# Reshaping a minibinder for an alphaproteobacterial host cell attachment protein

Target sequence: MILNNDTLVAITDGENLRLFQSKGHQPHIDLVEIEDPILEIAHAGSGGRHRSSTANPDESRLREDDFAGSVAAYLNEKAHQKDCAHILVIADPRTLGELRRHYQPPLNAKLVGEIAKDFIKHSMMSIKSAIQTA

Starting binder sequence: GPPTEADLAAYDALLGQFEAEYARVKAEGRNPDLARLYRLHVHLLKRYKRKSRRNARRLRKVQRVFRARLPRLRRQ

A model of the two together, with the target as the first chain:
């Protein structure tokens, strides 16, 4: 995958978020980690009922979906800003599916790609390699 | 610089308030959506505390933002 300079790279797994800004041009792309933002919290229930009705409610899954909603809200907000032209999202398939439910048209227009893998605990070298080979 | 003991104590007091609200709403069992909102706030406050270990200004900013949310959540 070829990244433009100043691409916002968001990596999440439904519990954590890592943000980077790309610097330079292929083949010499570097990633600079961005300070973690203070996330706004999406209101629960805005997308209807998605909770399990089993005898053992999965509060962990619901919390992960709520966290993904807050990350998506942040990305939607970034997409409205003129100084953010390109966004790459990296998340495990389940989290990516939940994020996609919240994408607004400005974010879709700036989304340069998605990588459906959990890289939250990976080194920066591994993340850069995955982007380059994607 | 790093947070002082007073900074951490004030932050932990706020975290305790969110934890208490979570426990209350969960025990009442009448508003599961609100319980989830409190749980997410607790999760984020714990996460931001870890990430602000060396940055008192950041810790105080998080505290101000989350403190402002608490009255609105309580009115739910």
């Amino acid at each position: 995958m070829i990244l433009n300079n100043d691409t916002l790279v968001a990596i999440t797994d439904g519990e954590n978020l890592r943000l980077f800004q790309s610097k330079g041009h292929q083949p010499h792309i570097d990633l600079v980690e961005i300070e973690d933002p203070i996330l706004e919290i999406a209101h629960a229930g805005s997308g209807g009922r998605h909770r399990s009705s089993t005898a053992n409610p999965d509060e962990s899954r619901l919390r992960e979906d709520d966290f993904a909603g807050s990350v998506a809200a942040y990305l939607n907000e970034k997409a409205h800003q003129k100084d953010c032209a390109h966004i790459l999202v990296i998340a495990d398939p389940r989290t990516l599916g939940e994020l996609r439910r919240h994408y607004q048209p400005p974010l879709n227009a700036k989304l340069v790609g998605e990588i459906a893998k959990d890289f939250i605990k990976h080194s920066m070298m591994s993340i850069k390699s995955a982007i380059q080979t994607a | 610089g790093p947070p002082t003991e007073a900074d951490l104590a004030a932050y932990d007091a706020l975290l305790g308030q969110f934890e208490a609200e979570y426990a209350r709403v969960k025990a009442e069992g009448r508003n599961p959506d609100l319980a989830r909102l409190y749980r997410l706030h607790v999760h984020l406050l714990k996460r931001y505390k870890r990430k602000s270990r060396r940055n008192a200004r950041r810790l105080r900013k998080v505290q101000r933002v989350f403190r402002a949310r608490l009255p609105r959540l309580r009115r739910q």

The site on the target, a host cell attachment protein from Alphaproteobacteria, comprised Glu15 to Leu17, a loop running onward from Glu35, and a helix bearing Glu59, Arg63, Asp66 and Phe67. The 76-residue binder laid its second helix across this surface, with helix 1 reaching target Glu59 and helix 3 following the loop. All structures and binding effects described here were predicted by computation, and none was measured.

## Step 1: p.Arg54Gly

The replacement p.Arg54Gly, in a binder loop, was predicted to improve binding and became the running best. Neither residue made a lasting target contact, but binder Arg58 gained a salt bridge to target Asp36. Glycine's backbone freedom may have let helix 3 settle more favorably.

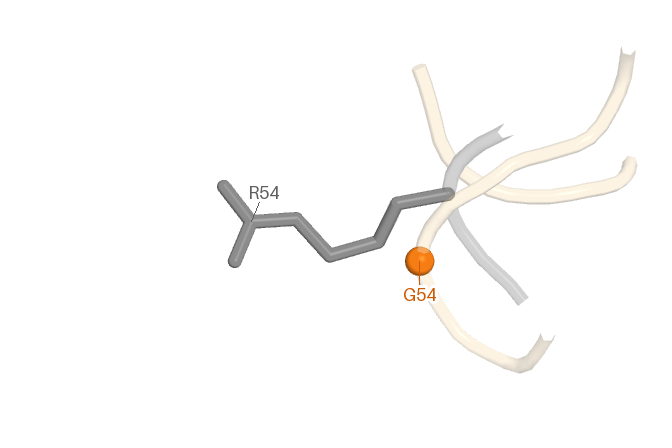
The p.Arg54Gly replacement, with the old side chain gray and the new one orange; target residues, blue in close-ups, were too distant to draw here. These views use one predicted model apiece and draw its polar contacts as dashes; the discussion ignores those that don't recur across predictions.

## Step 2: p.Asp33Tyr

With p.Asp33Tyr in helix 2, the modelled interaction stayed about as strong, and the running best stood. The aspartate had no stable partner in that design, whereas tyrosine rested against target Ala44. Touching so small a side chain apparently added little.

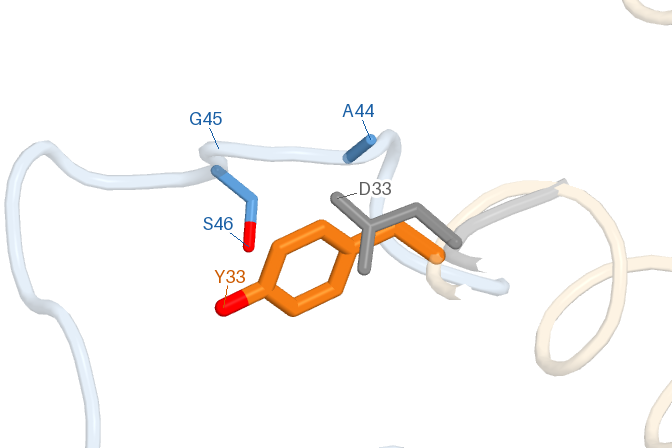
Binder p.Asp33Tyr beside target Ala44, Gly45 and Ser46.

## Step 3: p.His43Ile and p.Leu44Val

Pairing p.His43Ile with p.Leu44Val in helix 2 gave a large predicted loss, and both were dropped. Binder His43 had hydrogen-bonded to the target's Glu15 backbone and touched its Phe67, while binder Leu44 had contacted target Ile41 and Phe67.

The binder shifted: isoleucine met target Glu59 and Arg63, valine kept only Ile41, and salt bridges to target Glu59 and Asp66 disappeared. Losing the hydrogen bond and the aromatic packing plausibly unseated the helix, though neither replacement can be blamed alone.

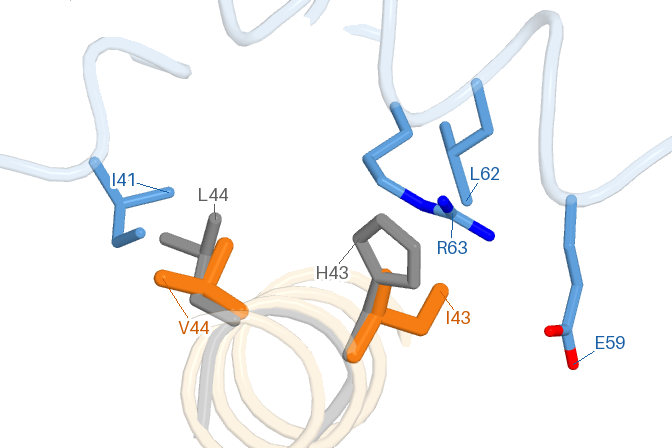
Binder p.His43Ile and p.Leu44Val, with the old binder overlaid on the new pose, near target Ile41, Glu59, Leu62 and Arg63.

## Step 4: p.Arg69Tyr

The helix 3 replacement p.Arg69Tyr ranked far worse than the running best and was discarded. Arginine had supplied a salt bridge to target Glu40 and a hydrogen bond to the target's Leu39 backbone. Tyrosine only grazed that loop, and binder His43 lost its hold on target Glu15. A neutral, rigid ring probably could not serve an acid and a backbone carbonyl as arginine had.

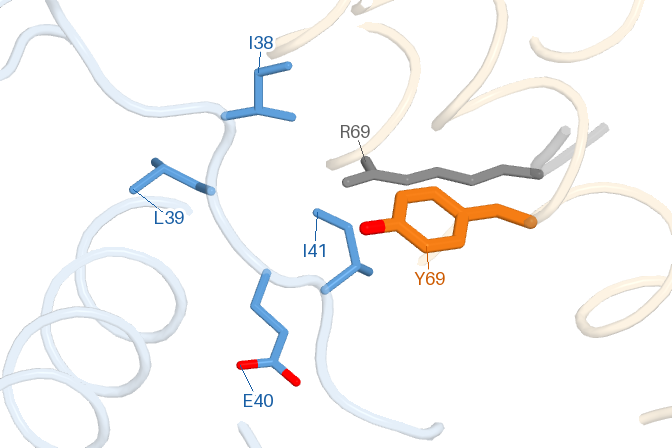
Binder p.Arg69Tyr alongside target Ile38, Leu39, Glu40 and Ile41.

## Step 5: p.Leu37Lys

A predicted gain followed p.Leu37Lys in helix 2, so it was carried forward. Leucine had only skimmed target Ile41 to His43, whereas lysine lay against Ile41. Binder Arg36 also lost an unfavorable approach to the target's similarly charged Arg51. Packing by lysine's long hydrocarbon stem, reduced repulsion, or both may have helped.

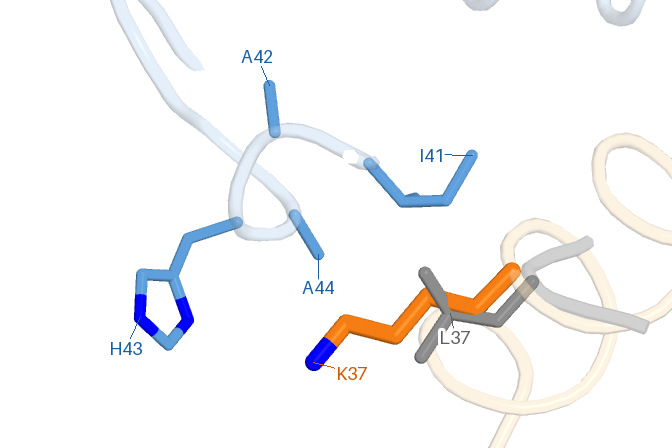
Binder p.Leu37Lys with target Ile41, Ala42, His43 and Ala44.

## Step 6: p.Asp33Ala

Introducing p.Asp33Ala left predicted binding essentially unchanged, and it was not kept. The binder's aspartate now touched target Ala44, and alanine gave up that contact. Together with the tyrosine result, this suggested that little depended on this position.

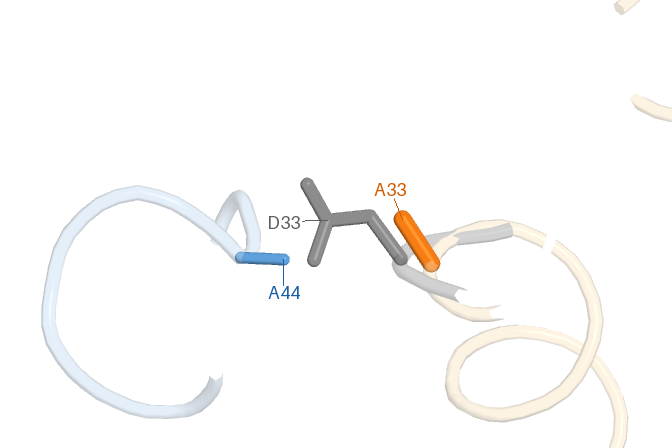
Binder p.Asp33Ala next to target Ala44.

## Step 7: p.Ala56Gly

In helix 3, p.Ala56Gly ranked about level with the running best, which stayed in place. Neither residue engaged the target consistently. Glycine often destabilizes helices, but no such cost was evident here.

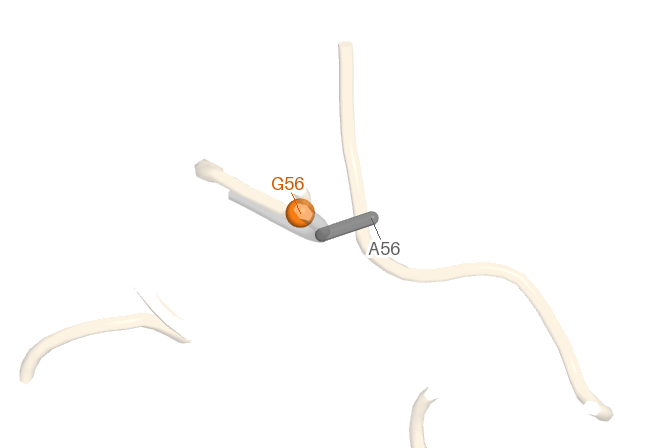
Binder p.Ala56Gly, with no target residue near enough to show.

## Step 8: p.Lys51Gly

The helix 2 replacement p.Lys51Gly brought neither a predicted gain nor a loss, and lysine was retained. Its contact with target Asp36 vanished, while binder Tyr48 picked up packing against target Ile38. The lysine contact may have been minor, or the two changes may have offset each other.

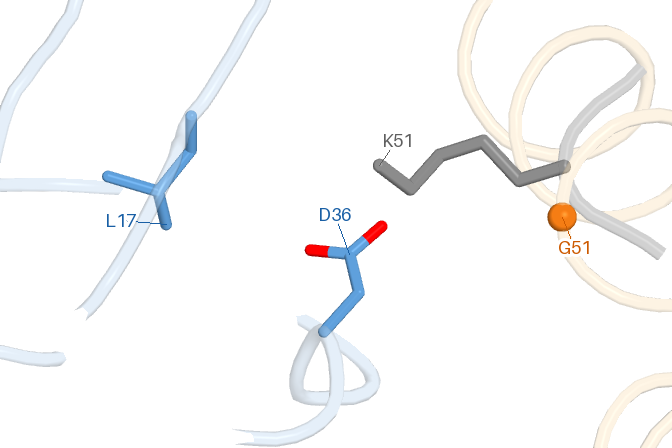
Binder p.Lys51Gly near target Leu17 and Asp36.

## Step 9: p.Leu40Arg and p.His43Arg

Together, p.Leu40Arg and p.His43Arg in helix 2 were predicted to impair binding and were rejected. Binder Arg40 gained hydrogen bonds to the target's Ser70 and Asp66 backbone, and binder Arg43 formed salt bridges with target Glu59 and Asp66.

However, both positions lost target Phe67, the bond to the target's Glu15 backbone went, and Arg43 sat near the target's positive Arg63. Binder Tyr22 and Lys26 also released target Glu59. The new polar contacts apparently could not repay those combined costs.

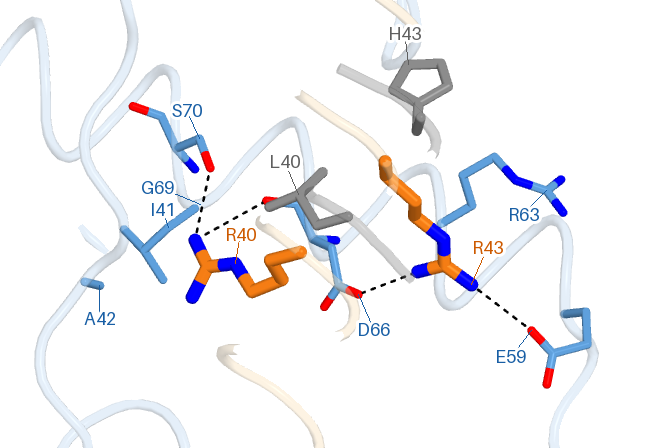
Binder p.Leu40Arg and p.His43Arg among target residues including Ile41, Glu59, Arg63, Asp66 and Ser70.

## Step 10: p.Lys61Tyr and p.Val62Lys

With p.Lys61Tyr and p.Val62Lys in helix 3, the modelled interaction got much weaker, and neither was kept. Both positions still contacted target Ile38. Binder Arg58 lost its bond to the target's Asp36 backbone, and binder Arg36 its salt bridge to target Asp66, although other contacts formed. Putting a charge where valine had met a hydrophobic side chain may have been costly, but the tyrosine could also have contributed.

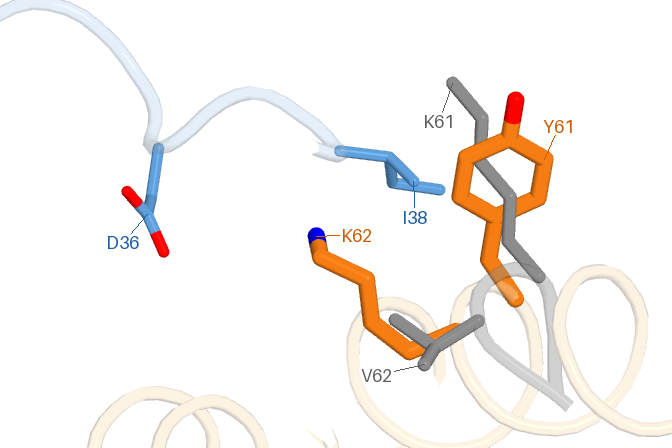
Binder p.Lys61Tyr and p.Val62Lys beside target Asp36 and Ile38.

## Step 11: p.Phe66Trp

Enlarging a helix 3 ring through p.Phe66Trp ranked worse, so phenylalanine stayed. Tryptophan pressed against target Ile38, which phenylalanine had only brushed, while binder Lys37 lost target Ile41. The contacts did not clearly explain the result, though the bulkier ring may have disturbed the binder's own packing.

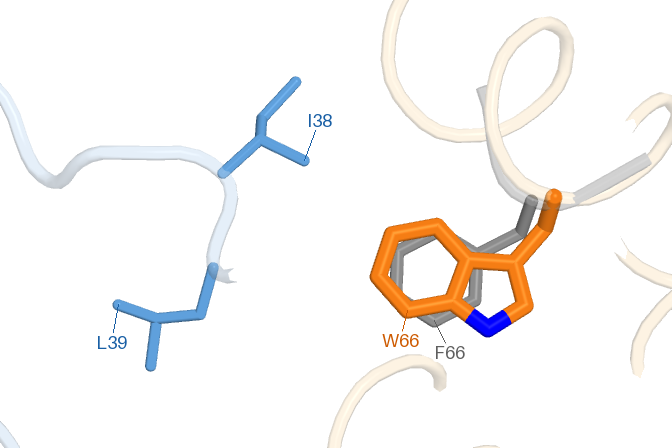
Binder p.Phe66Trp with target Ile38 and Leu39.

## Step 12: p.Tyr48Phe

Removing a hydroxyl from helix 2 with p.Tyr48Phe was predicted to impair binding severely, and tyrosine was retained. It had hydrogen-bonded to the target backbone at Pro37 and Leu39. Phenylalanine lay against target Asp36 and Ile38 but could make neither bond. Although salt bridges also changed elsewhere, the simplest inference was that the hydroxyl anchored the binder to this loop.

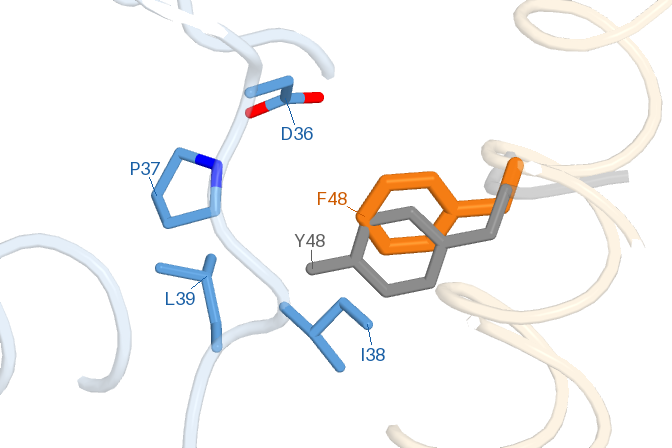
Binder p.Tyr48Phe facing target Asp36, Pro37, Ile38 and Leu39.

## Step 13: p.Arg39Ala and p.Leu40His

The helix 2 pair p.Arg39Ala and p.Leu40His ranked about the same as the running best and was not adopted. Alanine gave up arginine's contact with target Arg63 and salt bridge to target Asp66. Histidine kept target Ile41 and Asp66, lost Phe67, and hydrogen-bonded to Ser70 and the Asp66 backbone. Those new bonds may have balanced the losses, which included binder His43's bond to target Glu15.

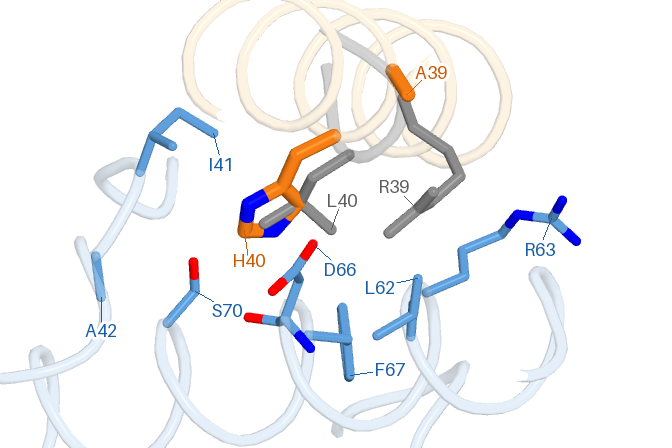
Binder p.Arg39Ala and p.Leu40His among target residues including Ile41, Arg63, Asp66, Phe67 and Ser70.

## Step 14: p.Arg47Ala

After p.Arg47Ala in helix 2, the modelled interaction held steady, and the running best was unchanged. Arginine's salt bridge to target Asp36 and hydrogen bond to the target's Leu17 backbone were lost, but binder Lys51 took over both. That compensation probably made the arginine dispensable.

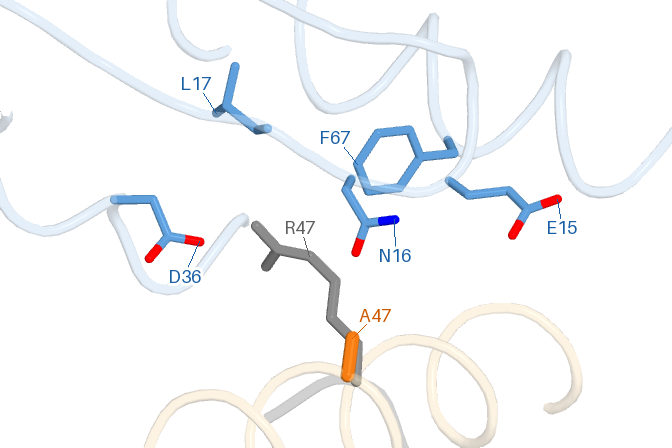
Binder p.Arg47Ala near target Glu15, Asn16, Leu17, Asp36 and Phe67.

## Step 15: p.Lys26Ala

The helix 1 replacement p.Lys26Ala made no appreciable difference to predicted binding and was left behind. It removed a salt bridge to target Glu59, and alanine found no partner. Such bridges can be worth little because both charges interact well with water, which may have applied here.

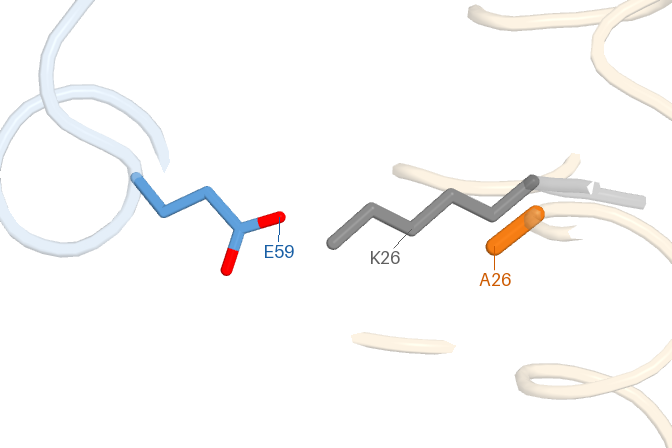
Binder p.Lys26Ala opposite target Glu59.

## Step 16: p.Arg39Ala and p.Arg47Leu

Combining p.Arg39Ala with p.Arg47Leu in helix 2 made the modelled interaction stronger, and both were kept. Alanine surrendered the salt bridge to target Asp66 and only skimmed target Arg63. Leucine traded arginine's bonds to target Leu17 and Asp36 for packing against target Asn16.

Binder Lys51 gained a hydrogen bond to that asparagine, while binder Arg36 and Tyr48 gained contacts with target Leu62 and Ile38, respectively. Thinning out crowded positive charges may have let these neighbors fit better, but neither replacement was tested alone.

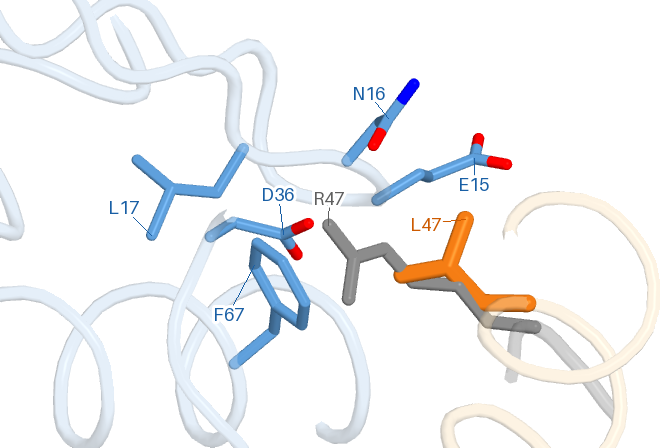
Binder p.Arg47Leu with target Glu15, Asn16, Leu17, Asp36 and Phe67.

## The final design and what the predictions favored

The overall best design carried p.Leu37Lys, p.Arg39Ala, p.Arg47Leu and p.Arg54Gly. It ranked far better than the start, and its interface was predicted with confidence.

Final binder sequence: GPPTEADLAAYDALLGQFEAEYARVKAEGRNPDLARKYALHVHLLKLYKRKSRGNARRLRKVQRVFRARLPRLRRQ

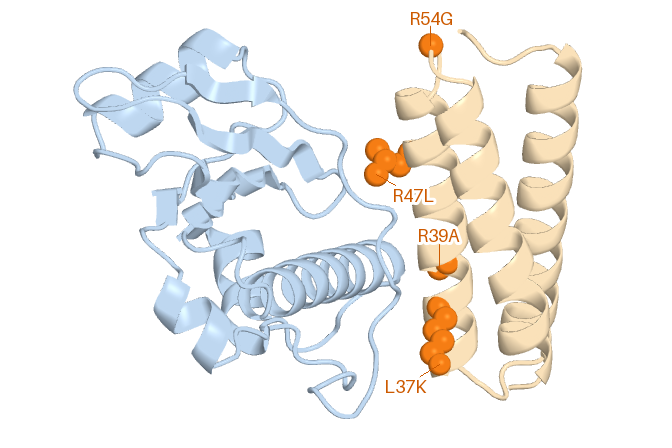
The whole final complex, with the target pale blue, the binder pale orange and side chains that differ from the start as orange spheres.

The predictions most clearly favored polar anchors on the target's loop: a tyrosine hydroxyl at binder position 48 for the backbone of target Pro37 and Leu39, and arginine at 69 for target Leu39 and Glu40. Paired replacements suggested, less directly, keeping binder His43 and Leu44 against target Phe67, and Lys61 and the small hydrophobic Val62 against target Ile38. Binder Arg58 paired with target Glu35 and Asp36 but was never varied.

Around that core, the models favored lysine at binder position 37, glycine at 54, and alanine at 39 together with leucine at 47, leaving Lys51 to serve target Asp36. Binder positions 26, 33 and 56 tolerated the replacements tried, and position 40 accepted histidine alongside Ala39. The predictions argued against removing either polar anchor, enlarging binder Phe66, placing arginines at both 40 and 43, or remodelling the packing around target Phe67 and Ile38 with the Ile43/Val44 or Tyr61/Lys62 binder pairs.